Scientist: The target is a fungal peptidylprolyl isomerase from leotiomyceta, possibly a single domain of it. What is the site like?

Colleague: It is a pocket lined by aromatic and aliphatic side chains and bordered by loops. All structures and binding effects here are computed predictions, not experimental measurements.

Scientist: The target sequence is: MATQLEKKVIQPGNKTDYPKTGDEVTIQYTGWLHEPSKAANGYKGKQFDSSVGRGDFKTQIGVGRVIPGWDQGVLQMSLGEKCTLTIPGRMAYGDRGFPGLIPPDATLIFDVYLKGINSKKI

The starting design, a helical minibinder of 83 residues, is: MAEKILKLLEEFKKEAGNPERREELSEKILALATEEEKKYLEGVLMFQIYGKQIHGFPGLKEKVKEMFRKFMKILEKRLKEEQ

Backbone model:
């Protein structure tokens, strides 16, 4: 079980453009519950959401509009980067979870593709 | 009991901006709900009361809408059975 935010770079970005607090980011993502028995597939258990097929997600970053693990993780990404974020429950939905969707204390796994920072796009 | 849930949900909708009253209504609604109904309804009510304070994942609002649709299908079946 992860106790800290873990970020694994899958595809490097441009390493020059990083989002700042308050920037609007444009992201493609998929999220799974962490499943200990799925080590061979990066611990990706039940998929609970994805932007694929719905269009890219836009949000202000670093300002508490998304879970803390996203706020911290996405600020470390450069434009064009693909990464996997492993987010411990305390940086997601904590003891409460989100009834019917996210169990209590759930670790979450997201594949994240940073496609835009404000007007800069891939 | 399903009909009473519908009436309480209508009252809940009217109490937007009054989270204390919405919490009271939520307790009453959940007390009448079956476990199958609560599976979807509890998260929907939590989102409606505390939505501005809940940090979401990107698709949370759309998932909550889906949960409400599932809840309503279950409730409608119970309404027919209780007629």

Each variant is compared with the parent sequence, the best design so far. What does Y50Q+P58D+G59M do to the binder?

Colleague: Predicted affinity increases greatly, and this becomes the parent sequence. In helix 4, G59 offers only backbone hydrogen bonds to target Y29 and D49, whereas M59 reaches target F57, V66, I67, W70 and F110. P58 lies against target Y29, F57 and W70; D58 keeps F57, hydrogen-bonds to target T59, and forms a salt bridge and backbone hydrogen bond with target R65. Q50 only grazes target R96. Filling the hydrophobic pocket plausibly matters, though this variant cannot separate the mutations.

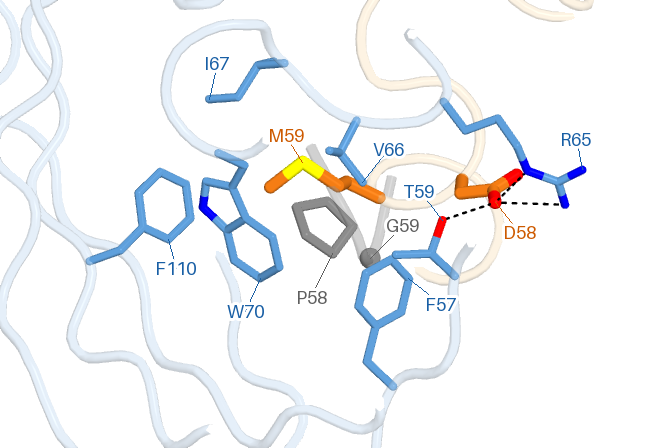
G59M+P58D near target F57, R65 and W70, with the old binder laid onto the new pose, old side chains gray, new ones orange and target residues blue. The close-ups each come from a single predicted structure, whose polar contacts are dashed; the text follows the consensus of the predictions, so the two can differ.

Scientist: What about K39R+G43F+D58E+V64A, across helices 3 and 4?

Colleague: It comes out far behind in the prediction. F43 gains contact with target F98 and L101, but E58 lacks aspartate's polar bonds to target T59 and R65, and A64 no longer reaches target F98. Either loss could contribute.

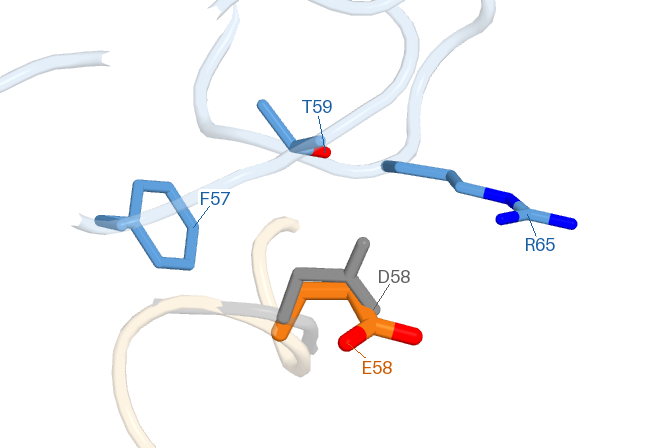
D58E beside target F57, T59 and R65.

Scientist: And M59V alone?

Colleague: That is expected to reduce affinity sharply. Valine meets target Y29 and F57 but gives up V66, I67, W70 and F110. A short, branched side chain apparently cannot match methionine's reach.

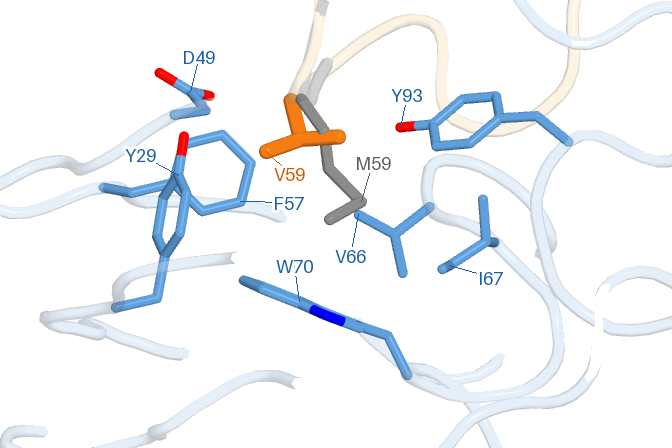
M59V among target Y29, F57, V66 and W70.

Scientist: What happens with the reversion M59G?

Colleague: Predicted affinity decreases greatly. Glycine has no side chain to fill the pocket and only skims the target. This isolates M59 as an important part of the parent sequence.

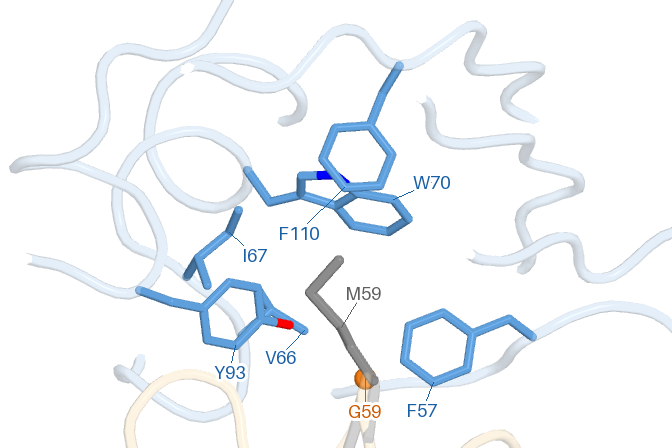
M59G with target F57, I67, W70 and F110.

Scientist: How does M46L fare, in helix 3?

Colleague: It is predicted to be harmless, but offers no gain and is not kept. Methionine touches target F98 and P99, leucine only P99, so this particular F98 contact seems dispensable.

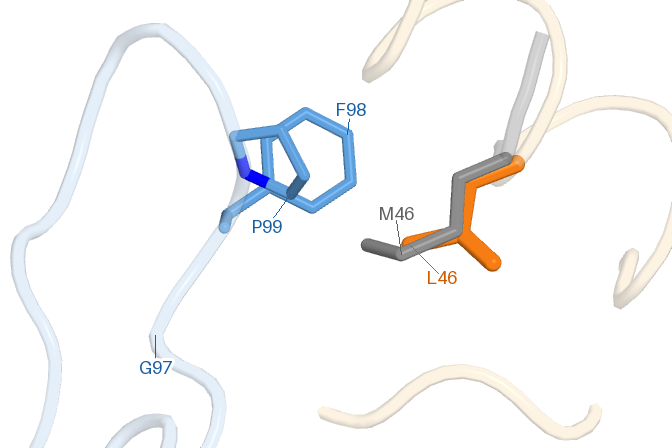
M46L beside target G97, F98 and P99.

Scientist: Suppose the binder carries K39F+I54W+D58Y+L60M?

Colleague: That is expected to hurt badly. In the parent sequence, D58 bonds to target T59 and R65, and L60 rests on target Y93 and F98. The variant has no reliable placement, so its contacts cannot explain the result.

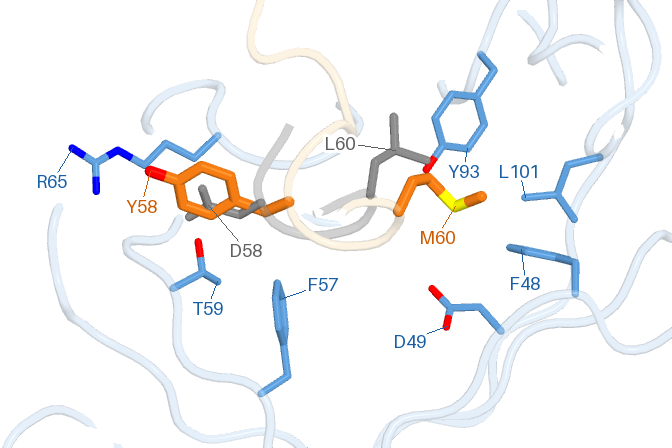
D58Y+L60M near target T59, R65, Y93 and L101.

Scientist: What does D58A do by itself?

Colleague: Predicted affinity is essentially unchanged, and D58 stays. Alanine loses the hydrogen bond to target T59 and the salt bridge to target R65, yet retains packing against target F57 and R65 and the backbone bond to R65. Fit and backbone pairing seem to matter more than charge here.

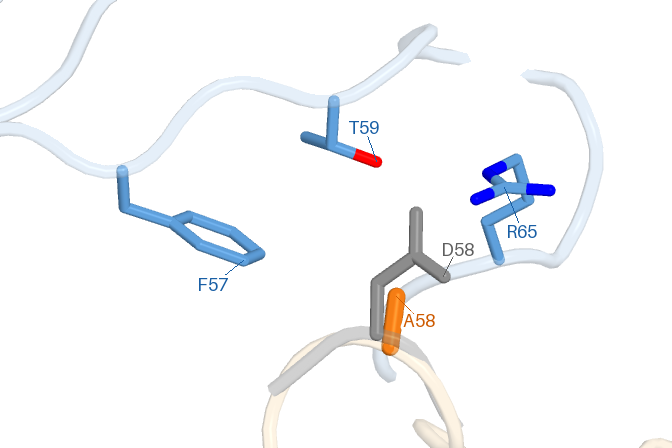
D58A with target F57, T59 and R65.

Scientist: And Q50Y+M59G+V64A+M72L?

Colleague: This is predicted to be very harmful. Y50 gains contact with target R96, but the pocket loses methionine, A64 hardly reaches target F98, and the binder shifts. Position 72 has no stable contact either way. Given its effect alone, M59G could account for the decline.

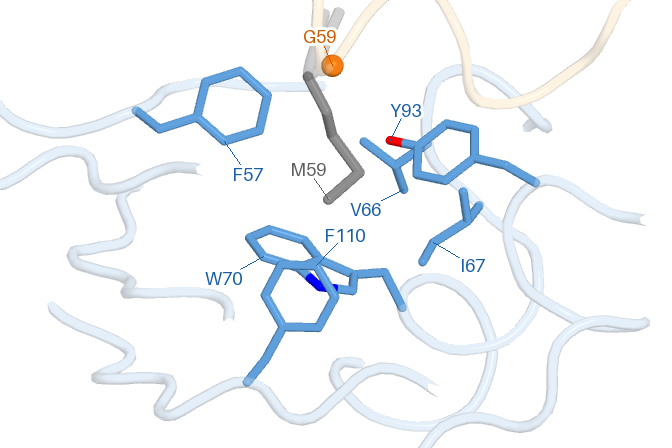
M59G amid target V66, I67, W70 and F110.

Scientist: What about L60F, in helix 4?

Colleague: Predicted affinity falls steeply. Phenylalanine keeps leucine's contacts with target Y93 and F98 and adds L101. However, binder F57 and D58 lose their backbone bonds to target R65, and M59 loses target I67. The larger ring probably pushes its neighbours out of position.

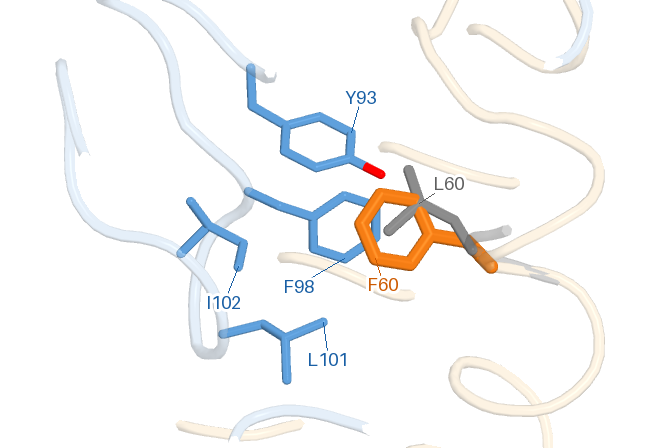
L60F beside target Y93, F98 and L101.

Scientist: How about H55I, in the loop before that helix?

Colleague: It is expected to enhance affinity and joins the parent sequence. Histidine brushes target I67 and Y93; isoleucine also brushes P68 and A92, while binder D58 gains packing against target T59. A nonpolar side chain may suit this largely hydrophobic patch, though such light contacts explain little.

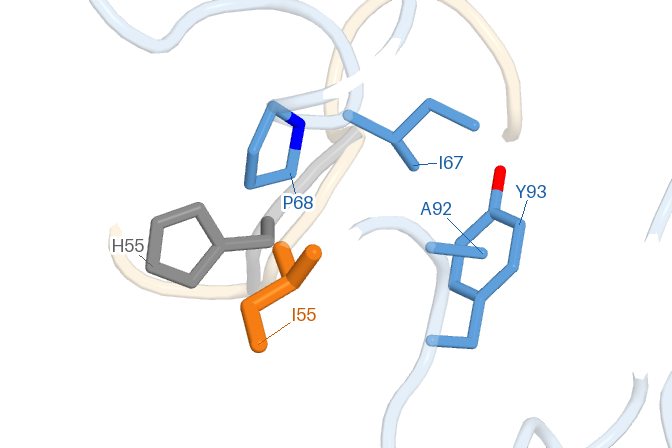
H55I near target I67, P68, A92 and Y93.

Scientist: What follows from G43M+D58Y+L60Y+M67F?

Colleague: A large decrease in predicted affinity. The parent sequence sets D58 against target R65, and L60 and M67 against target F98, but the variant cannot be placed with confidence. Every mutation adds bulk, so crowding is a possible cause.

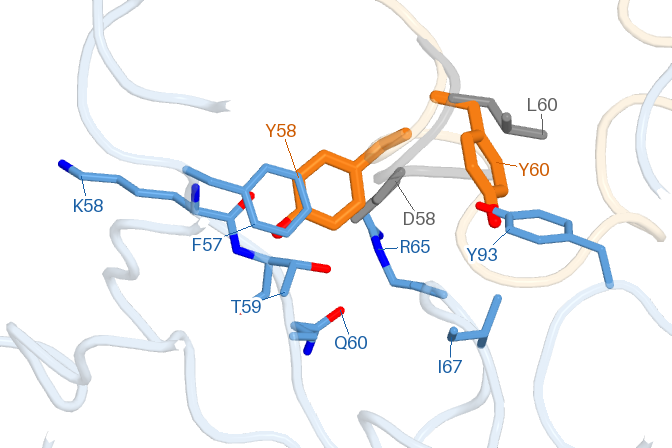
D58Y+L60Y near target T59, R65 and Y93, with the variant laid onto the earlier design's pose.

Scientist: And E42S+E62R+M67W?

Colleague: That comes out behind in the prediction. W67 extends methionine's contact with target F98 to G100 and L101, but S42 loosens contact with target P99. R62 hydrogen-bonds to the backbone of target R54 while bringing two positive charges together, which may offset any gain.

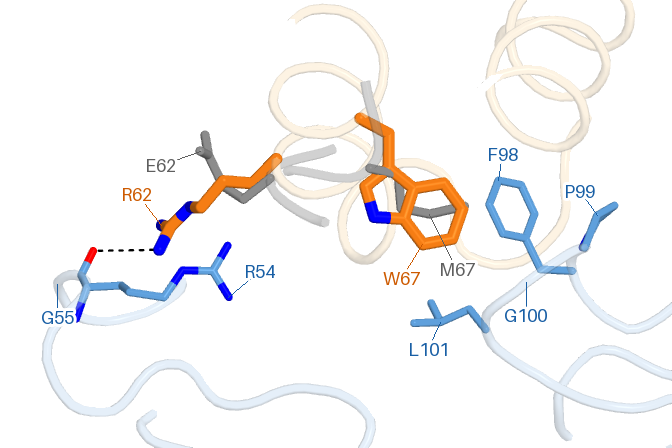
M67W+E62R with target R54, F98, G100 and L101.

Scientist: What is the effect of Q48H, in helix 3?

Colleague: It is predicted to be neutral and is not carried forward. Neither side chain makes lasting contact with the target, which fits that outcome.

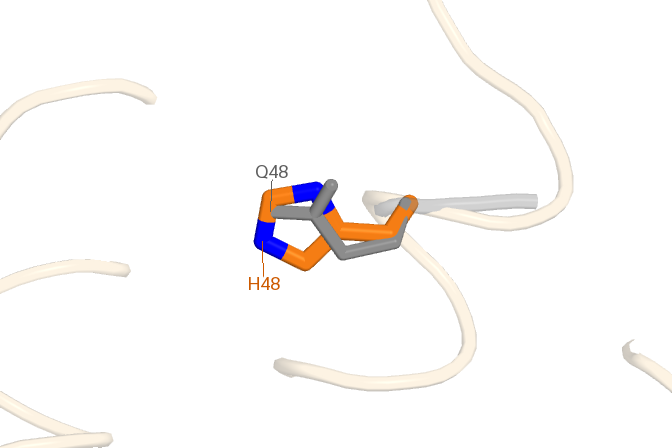
Q48H, with no target residue close enough to draw.

Scientist: How does G43A+F57Q+M59F+E62D compare?

Colleague: It is expected to reduce affinity greatly. F59 occupies the pocket but trades target I67 for Y29, and the shorter D62 scarcely reaches target R54. Q57 preserves the backbone bond to target R65. A43 gains contact with target F98 as binder I54 and M67 lose it. No single mutation can be blamed.

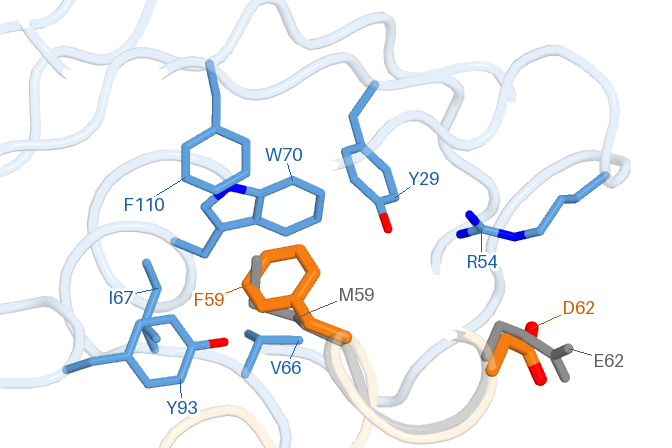
M59F+E62D near target Y29, R54, I67 and W70.

Scientist: And E42K+M46Y+D58P+M59F?

Colleague: Predicted affinity drops sharply. These replace binder residues that touch target F98 and P99, pair with target R65 and fill the pocket. No dependable bound arrangement emerges, so the cause remains unresolved.

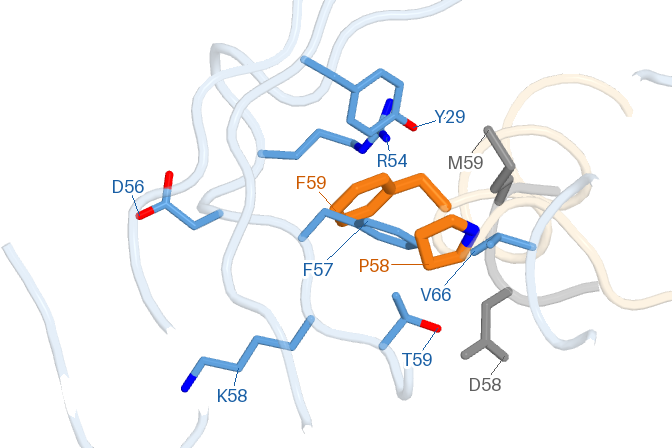
M59F+D58P near target Y29, F57 and T59, with the variant laid onto the earlier design's pose.

Scientist: What about K13E+E20K+F47Y+M67Y?

Colleague: This is expected to help, and becomes the parent sequence. Where M67 leans on target F98, Y67 lies against target G100 and L101 and hydrogen-bonds to the G100 backbone. Y47 has less contact with target F98 than F47 does, and I55 settles against target I67 and Y93. Positions 13 and 20, in helices 1 and 2, make no stable target contact. The new hydrogen bond is a plausible contributor, but is not isolated.

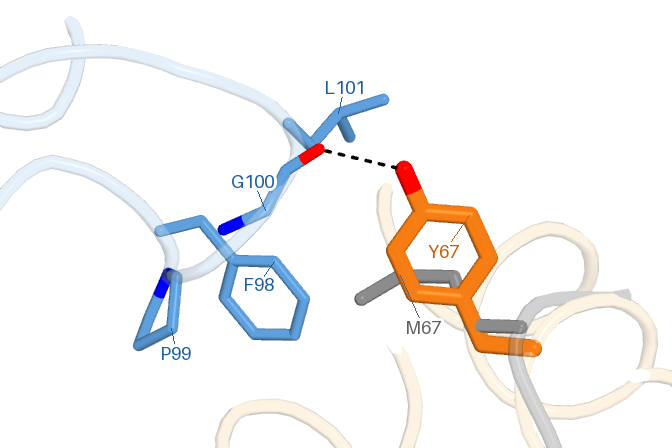
M67Y beside target F98, G100 and L101.

Scientist: What does K39E+I55V+L60H+E62S do?

Colleague: It is predicted to be strongly harmful. V55 keeps target I67 but loses Y93. H60 retains leucine's partners and adds a hydrogen bond to target Y93, though burying its polar ring may be costly. Positions 39 and 62 keep their contacts, and the individual effects are unclear.

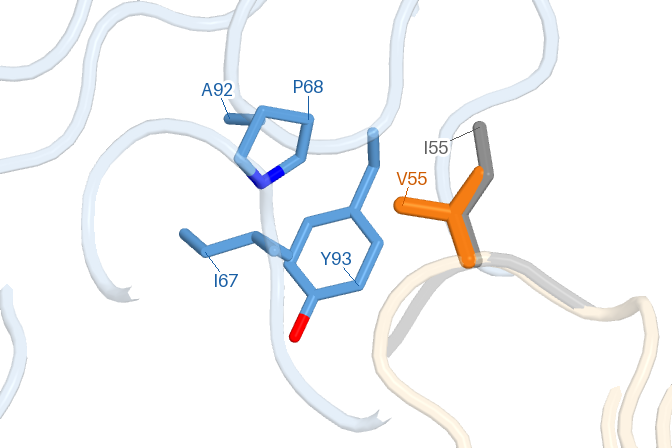
I55V with target I67, P68, A92 and Y93.

Scientist: And V64Y, in helix 4?

Colleague: It falls far behind in the prediction. Valine sits against target F98, whereas tyrosine finds no stable partner. Binder I54 also loses that target ring, although Y67 gains it. Tyrosine is probably too large for valine's niche.

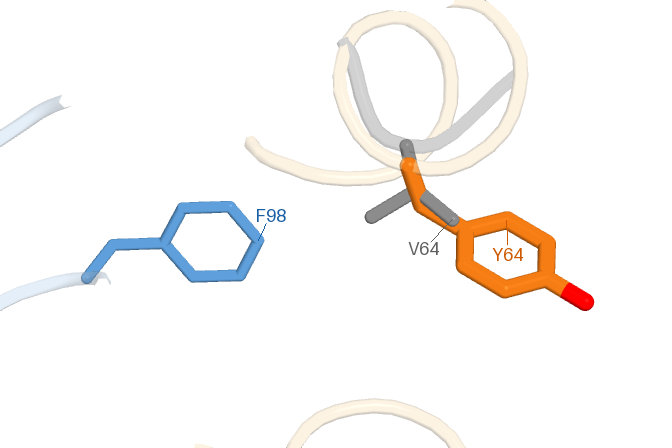
V64Y beside target F98.

Scientist: Which design is best overall?

Colleague: The one carrying K13E+E20K+F47Y+Y50Q+H55I+P58D+G59M+M67Y. Its predicted affinity is far above the starting design's, and its interface is confidently modelled.

Its sequence is: MAEKILKLLEEFEKEAGNPKRREELSEKILALATEEEKKYLEGVLMYQIQGKQIIGFDMLKEKVKEYFRKFMKILEKRLKEEQ

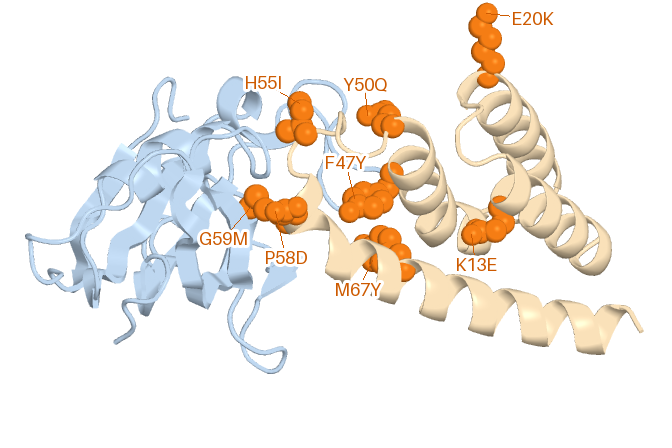
The whole final complex, with the target pale blue, the binder pale orange and side chains that differ from the start as orange spheres.

Scientist: So what does this target want from a binder?

Colleague: The predictions favor a long, flexible hydrophobic side chain at binder position 59, with methionine filling the pocket around target W70 far better than valine or glycine. They favor backbone pairing of binder positions 57 and 58 with target R65, and a small residue at 58, either aspartate or alanine. Binder L60 and V64 supply modest aliphatic side chains against target F98, and isoleucine suits position 55 near target I67 and Y93. Tyrosine at 67, bonding to the target G100 backbone, looks useful, though its support comes from a combined variant.

The clearest things to avoid are shortening residue 59 and putting bulky rings at 60 or 64. Larger residues at 58 and a positive charge facing target R54 also look unfavorable, with less certainty because they appear only alongside other mutations.